# Reading a nanobody interface on ribonuclease VapC

A tryptophan on a helix of the ribonuclease VapC marks this binding site, alongside other nonpolar side chains and a loop near the end of the chain. All structures and outcomes here are computed, so each verdict reflects a predicted interface and not a measured affinity.

Target sequence: MIVLDTNVVSELMRKAPDPGVVQWVDAFDASDVFITAVTAAELMYGVSWLPEGRRKRDLFSKVGALLVEDFAEQILPFDGPAAVHYADIVASRELAGRPISMADAQTAAICRQWSAGVATRNAADFEGTGIQVVNPWGGT

Starting nanobody: EVQLVESGGGVVQPGGSLRLSCVASRIIVSSSFMAWYRQTPGNQRDWLATILTDGSTLYADSVKGRFTVSRDNAKNTVYLQMNSLRPEDTALYYCRDQTNDYWGQGTLVTVSS

A model of the two together, with the target as the first chain:
Amino acid sequence: MIVLDTNVVSELMRKAPDPGVVQWVDAFDASDVFITAVTAAELMYGVSWLPEGRRKRDLFSKVGALLVEDFAEQILPFDGPAAVHYADIVASRELAGRPISMADAQTAAICRQWSAGVATRNAADFEGTGIQVVNPWGGT
Amino acid sequence: EVQLVESGGGVVQPGGSLRLSCVASRIIVSSSFMAWYRQTPGNQRDWLATILTDGSTLYADSVKGRFTVSRDNAKNTVYLQMNSLRPEDTALYYCRDQTNDYWGQGTLVTVSS
């Protein structure tokens, strides 16, 4: 089970995505690839900021298809069990002097609840959260 | 300091086989997503294979069925078995810890006809 962070999903939605990222994600069985409700919210928020017009409508349709079709039943919620993990993650990072954003802490909490790894461009953001982290970008 | 040291590269005829090794220090290979990449001059690194922490494996389409990634936890070593080698497989091959973002120095594979 692998959870795609928002930056991975955004890369896959680009006109010309990094081929290495695409191939890496596509090597998983589709049933093993998930996103979080945090990512769904971030994608829809990005659409909401666009001025009314064709670009907004096209992106809304594209994000909508992704959420309803590609990740049908594969959007993991931030729920009561995950909230327990969230509290531990935030407290541990604050005690270590390395505070974590609310969005990243919620993502890590969901991943911990499901024993999932997270694929992200920013692996350092998830250090010490108790989840497996992987960066699918190969660098240059 | 983490080190990934690749070895086993060399010159091989088309259709031949090589086994690459990646010996890790200061990390535990079974606790990371370990990967193999290759690079030709002037191009970005191409992802080839990943072995996950649970031992399951992923392959790029270009090498699927010919290359096998494996791991020996007792030796803290990751392997890439390369079979049915082709001239287009000629490249510098890198071991990578995809979890902690460490790279080896690379080992050269030349497939010459």

That tryptophan is W24, with target residues A27 and F28 nearby, and the target loop runs from Q132 to G138. Every mutation is in the nanobody, and each trial is made from and compared with the working design, the best so far.

## Trial 1

Binder L58 in CDR2 rests on target A27 and F28, while D101 in CDR3 grazes target N135. What does L58Y/D101F do?

Predicted affinity is much lower. No reliable pose emerges, so neither new ring can be singled out as the cause.

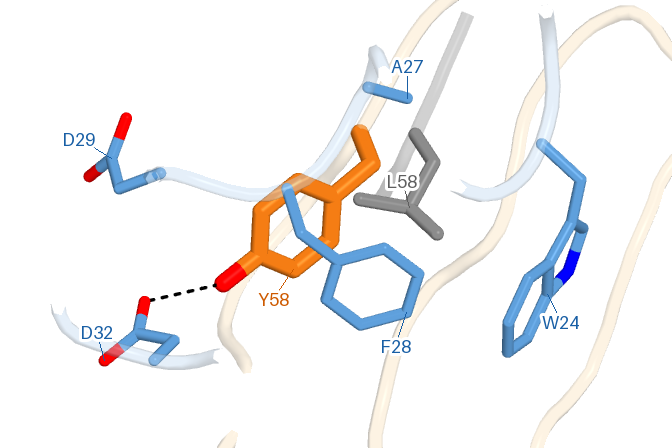
L58Y near target W24, A27 and F28, with the old side chain gray, the new one orange and target residues blue. Throughout, dashed lines are the polar contacts of just the one model drawn; the description keeps to bonds found in a majority of the models.

## Trial 2

Binder F33 in CDR1 lies against target W24 and V134, and L52 in CDR2 meets target F28. How does F33R/L52I fare?

It is predicted to destabilize the complex greatly, leaving the nanobody's placement uncertain. Charged arginine plausibly suits this nonpolar patch poorly, though L52I may contribute.

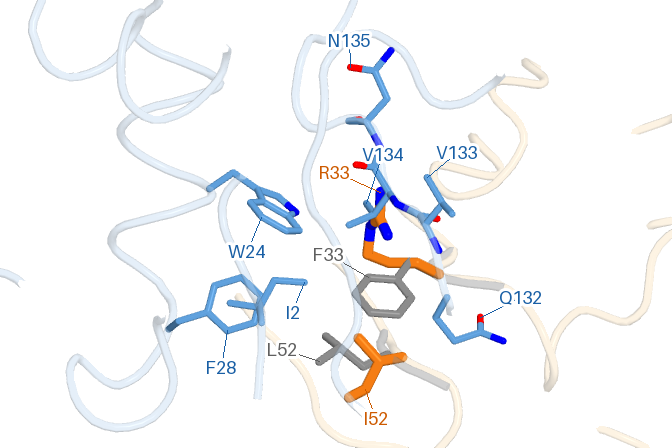
F33R/L52I overlaid on the earlier pose, near target W24, F28 and V134.

## Trial 3

Binder S31 in CDR1 brushes target Q132, and F33 covers target W24 and V134. What follows from S31E/F33W?

The pair is expected to reduce affinity. E31 stays marginal, and W33 adds contacts with target I2 and F28, but binder T50 loses its hydrogen bond to target W24. The larger ring may disturb that bond.

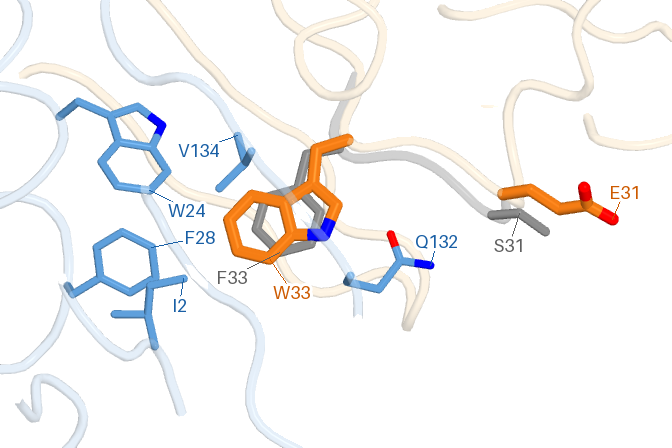
S31E/F33W with target I2, W24, F28, Q132 and V134.

## Trial 4

In CDR3, Q98 hydrogen-bonds to target W24, touches V134 and pairs backbones with N135, which binder D101 skims. What about Q98L/D101Y?

Predicted affinity decreases sharply, with no dependable pose. Leucine cannot form glutamine's side-chain hydrogen bond, a possible cause that cannot be separated from D101Y.

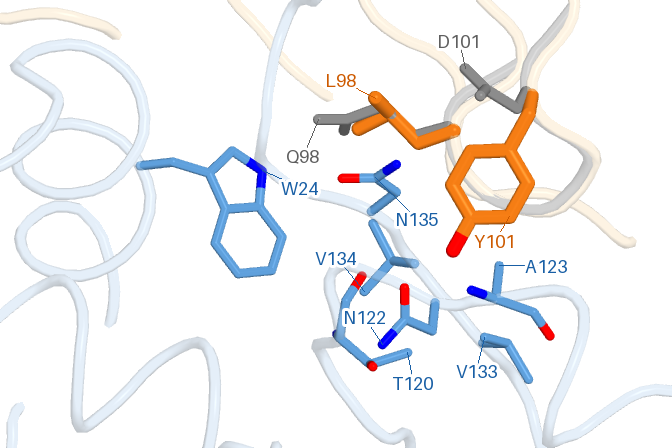
Q98L/D101Y overlaid on the earlier pose, near target W24, V134 and N135.

## Trial 5

F33Y adds a hydroxyl to the ring facing target W24 and V134. How does the complex respond?

Predicted affinity is much higher, and F33Y enters the working design. Y33 keeps both contacts and also reaches target Q132. Tyrosine probably preserves the nonpolar fit while offering a polar tip to the patch's edge, although no new hydrogen bond appears.

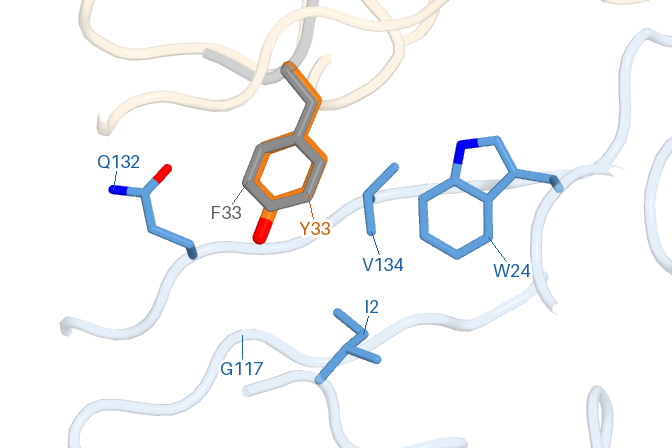
F33Y with target W24, Q132 and V134.

## Trial 6

Binder Y33 contacts target W24, Q132 and V134, while L52 now only grazes target F28. What does Y33I/L52G bring?

It is expected to hurt badly, and the binding geometry is unresolved. Removing both a ring and a leucine side chain may leave too little surface to cover the site.

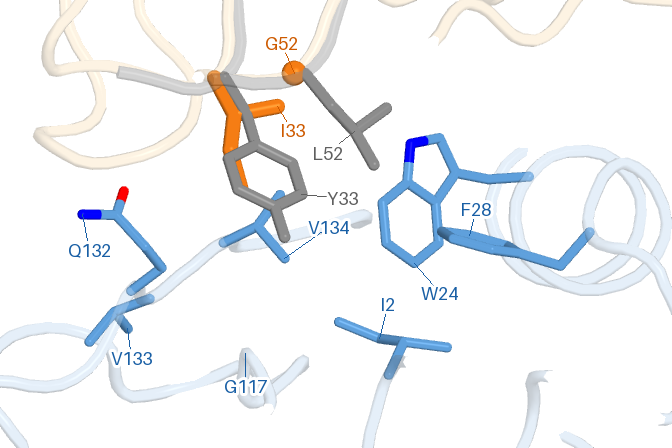
Y33I/L52G overlaid on the earlier pose, near target W24, F28 and V134.

## Trial 7

Binder L52 scarcely reaches target F28, and T99 in CDR3 leans on target V133 and hydrogen-bonds to its backbone. How does L52M/T99S compare?

The pair is expected to enhance affinity, and both mutations are kept. M52 settles against F28, while S99 keeps the hydrogen bond without the packing. Flexible methionine may reach the ring more easily, but neither mutation is tested alone.

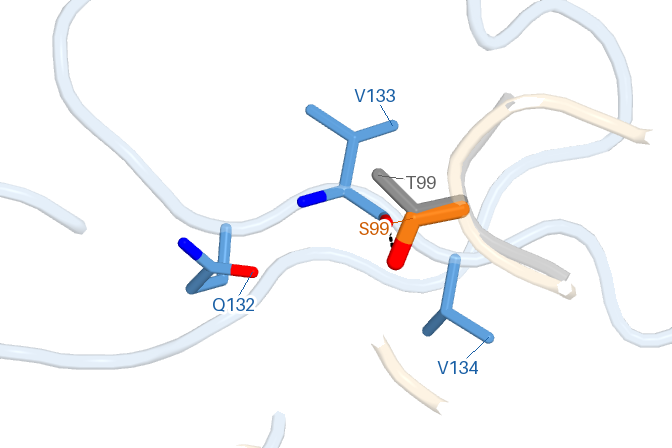
T99S with target Q132, V133 and V134.

## Trial 8

Y33Q/S99D replaces the ring on target W24, Q132 and V134 and the serine bonded to target V133. What happens?

Predicted affinity decreases steeply, and no trustworthy pose results. Losing the ring may be costly, as may placing a negative charge beside the target's backbone carbonyls.

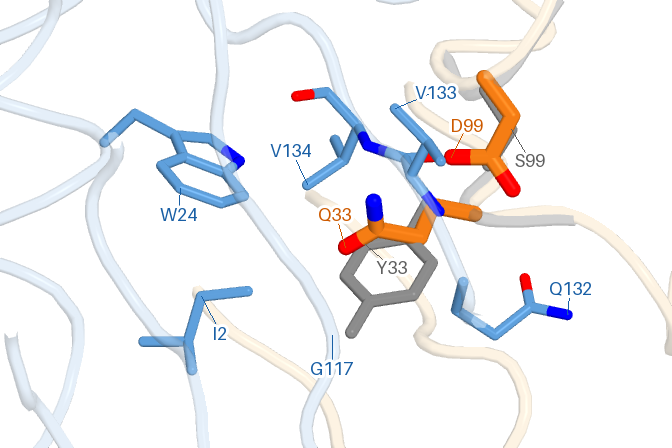
Y33Q/S99D overlaid on the earlier pose, near target W24, V133 and V134.

## Trial 9

Binder T53 in CDR2 touches target Q132, and Y33 meets target W24, Q132 and V134. What is the effect of Y33R/T53K?

It is predicted to destabilize the complex severely, with no clear placement. The old contacts include no acidic partner, so the two positive charges may go uncompensated.

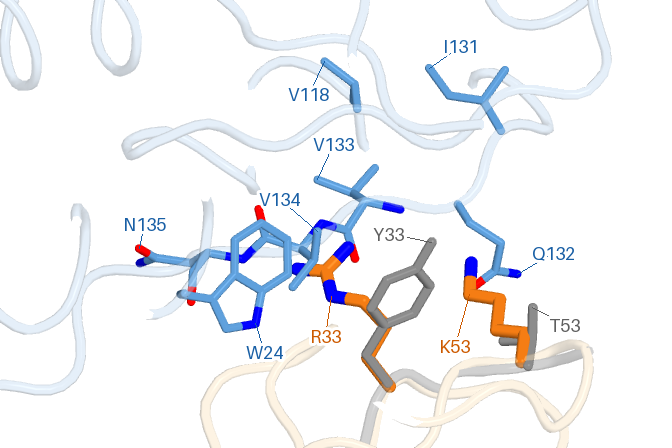
Y33R/T53K overlaid on the earlier pose, near target W24, Q132 and V134.

## Trial 10

Binder S31 now has no steady contact, and T50 in CDR2 hydrogen-bonds to target W24. How does S31T/T50V turn out?

Predicted affinity is far lower. T31 merely brushes target Q132 and V50 hardly touches W24. Binder L58 also loses contact with W24, although Q98 gains packing and a hydrogen bond with target N135. Valine resembles threonine without its hydroxyl, making the lost bond a likely but unisolated cause.

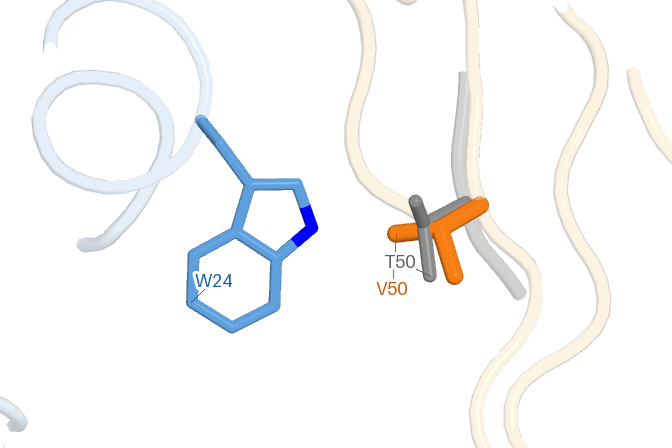
T50V with target W24.

## Trial 11

Binder S99 hydrogen-bonds to the backbone of target V133. What does S99I do alone?

It is expected to reduce affinity greatly, and the pose becomes uncertain. Serine and threonine both make this bond, so the position probably needs a small side chain with a hydroxyl.

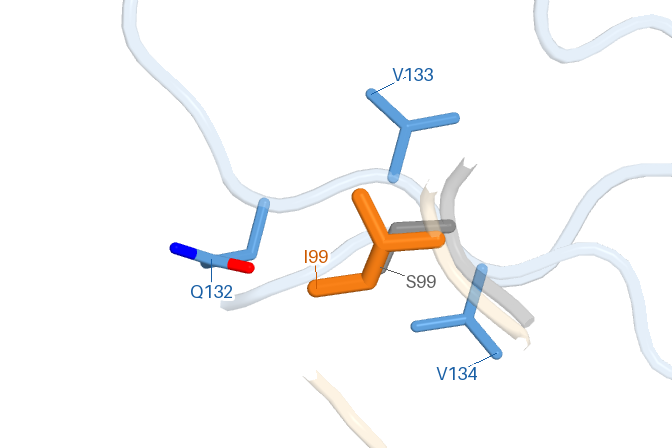
S99I with target Q132, V133 and V134.

## Trial 12

Binder Y33 meets target W24, Q132 and V134, while L58 spans target W24, A27 and F28. Where does Y33W/L58G lead?

Predicted affinity is much lower, with no reliable geometry to inspect. Tryptophan may crowd one spot while glycine leaves a gap at the other.

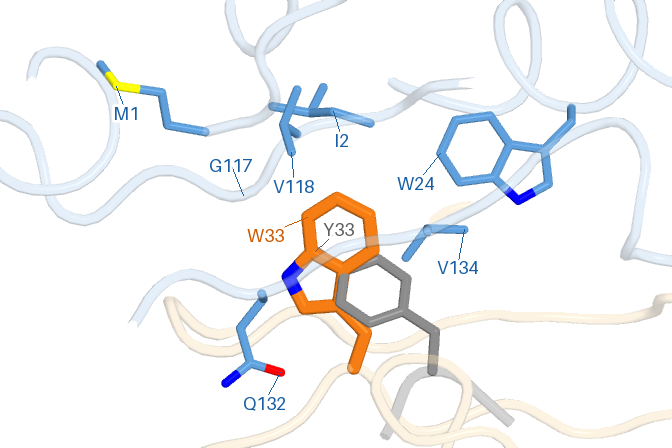
Y33W with target I2, W24, Q132 and V134.

## Trial 13

Y33I puts a branched aliphatic side chain where the ring touches target W24, Q132 and V134. What results?

The mutation is expected to hurt considerably. I33 retains only V134, and binder Q98 loses its hydrogen bond to W24. Hydrophobicity alone seems insufficient, and the flat ring may also support neighboring contacts.

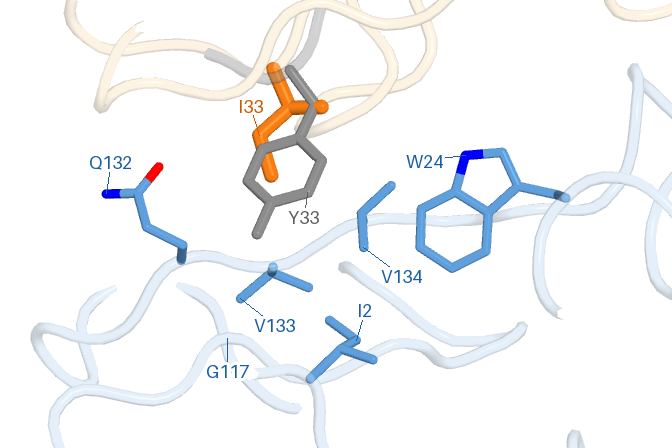
Y33I with target W24, Q132 and V134.

## Trial 14

Binder T53 rests on target Q132, and L58 on target W24, A27 and F28. How does T53L/L58W fare?

It is predicted to destabilize the complex strongly, and no convincing pose appears. Tryptophan may be too bulky beside the helix, or leucine may suit polar Q132 poorly.

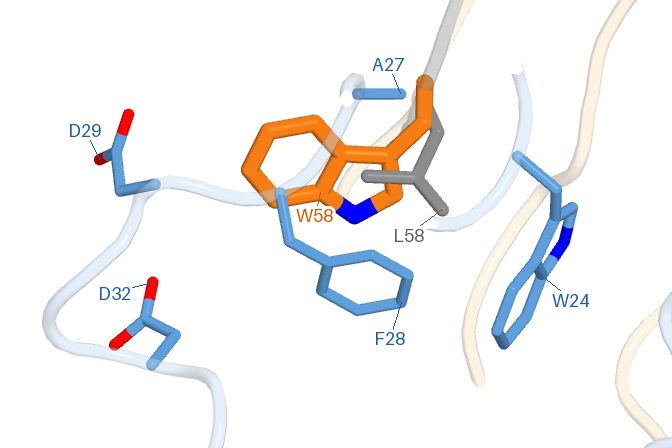
L58W with target W24, A27 and F28.

## Trial 15

Binder S31 lacks a steady partner, while L58 sits against target W24, A27 and F28. What about S31G/L58F?

Predicted affinity decreases greatly. Yet F58 keeps the same partners, G31 skims target Q132, and binder Q98 gains a hydrogen bond to the target's N135 backbone. The contacts do not explain the loss.

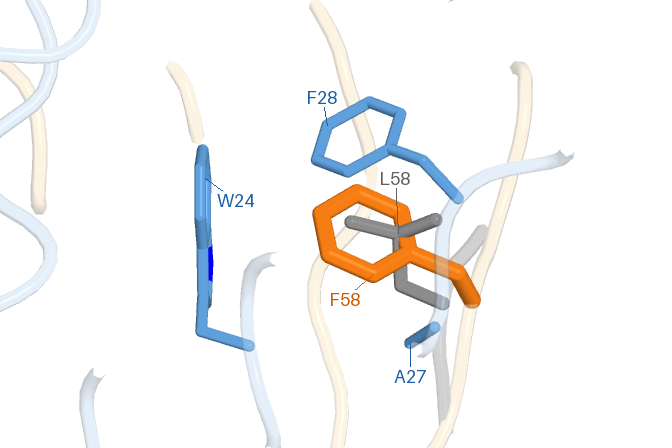
L58F with target W24, A27 and F28.

## Trial 16

Binder I28 in CDR1 makes no lasting contact, and L58 touches target W24, A27 and F28. What does I28D/L58I do?

Predicted affinity increases, and both mutations join the working design. D28 still has no steady partner, and I58 keeps leucine's contacts. Binder Q98 gains a hydrogen bond to the target's N135 backbone, but it also does so in trials 10 and 15, so the reason remains unclear.

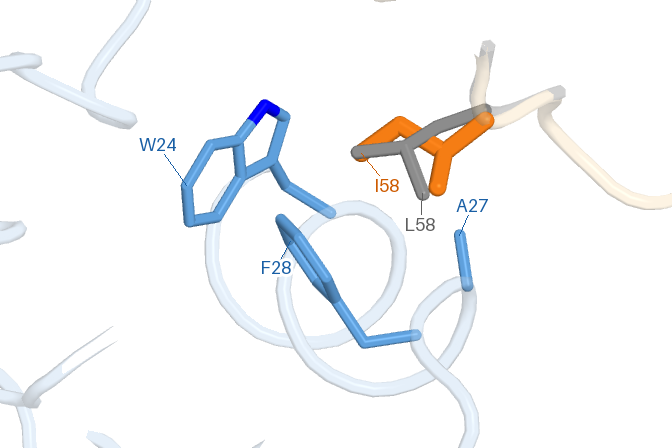
L58I with target W24, A27 and F28.

## Trial 17

In the working design, Y33 now packs only against target V134. How does Y33Q compare?

Predicted affinity is far lower. Q33 keeps V134, and both it and binder T53 gain hydrogen bonds to target Q132, but binder Q98 stops packing against target W24. The new polar bonds apparently cannot replace the ring.

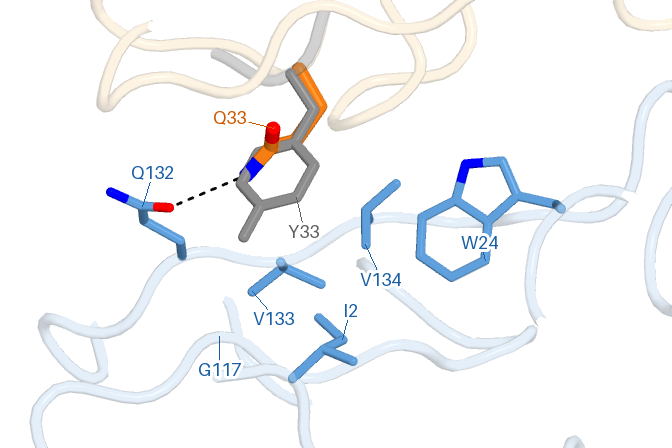
Y33Q with target W24, Q132 and V134.

## Trial 18

Binder S31 lightly touches target Q132. What follows from S31Y?

Predicted affinity is essentially unchanged, and the working design keeps serine. Y31 also just grazes Q132, suggesting a peripheral position.

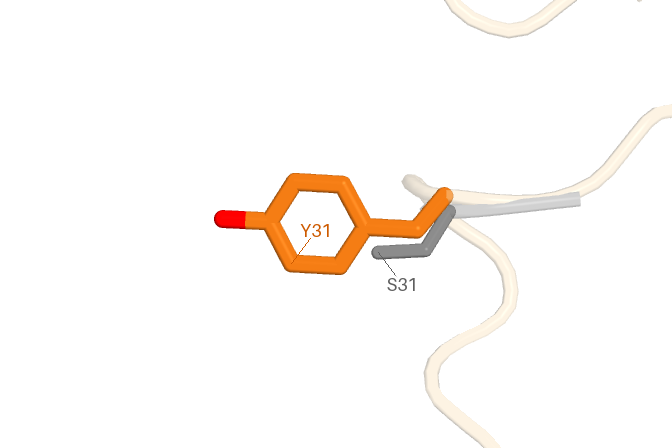
S31Y, with no target residue close enough to be drawn.

## What VapC wants from a binder

The best design carries I28D/F33Y/L52M/L58I/T99S, with a confidently modelled interface and much higher predicted affinity than the start.

Final nanobody: EVQLVESGGGVVQPGGSLRLSCVASRIDVSSSYMAWYRQTPGNQRDWLATIMTDGSTIYADSVKGRFTVSRDNAKNTVYLQMNSLRPEDTALYYCRDQSNDYWGQGTLVTVSS

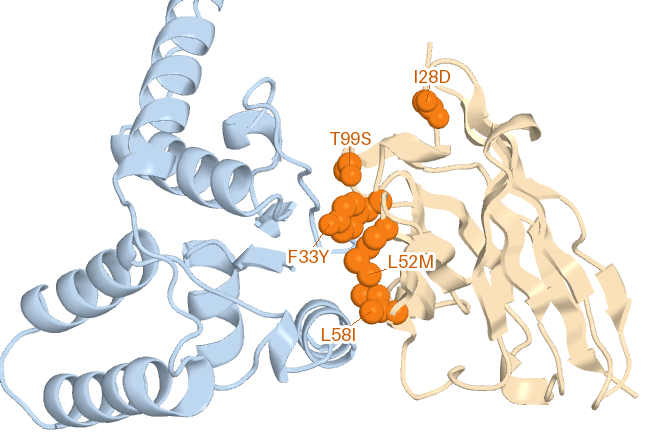
The final complex, with the target pale blue, the binder pale orange and side chains that differ from the start as orange spheres.

The predictions most clearly favor tyrosine at binder position 33, against target V134. Around target W24, A27 and F28, they favor nonaromatic hydrophobic side chains, M52 and I58, although each arrives with a second mutation.

They also favor keeping the binder's hydrogen bonds: T50 to target W24, a small hydroxyl side chain at 99 to the target's V133 backbone, and Q98 to the target's N135 backbone. Binder R96 bonds to the same loop, and framework residues Y37, W47 and W103 add packing, but these four are untested.

The predictions argue against replacing Y33 with aliphatic or polar chains, or S99 with isoleucine. On the weaker evidence of paired mutations, they also disfavor arginine or tryptophan at 33, rings at 58, glycine at 52 or 58, and nonpolar replacements at 50 or 98.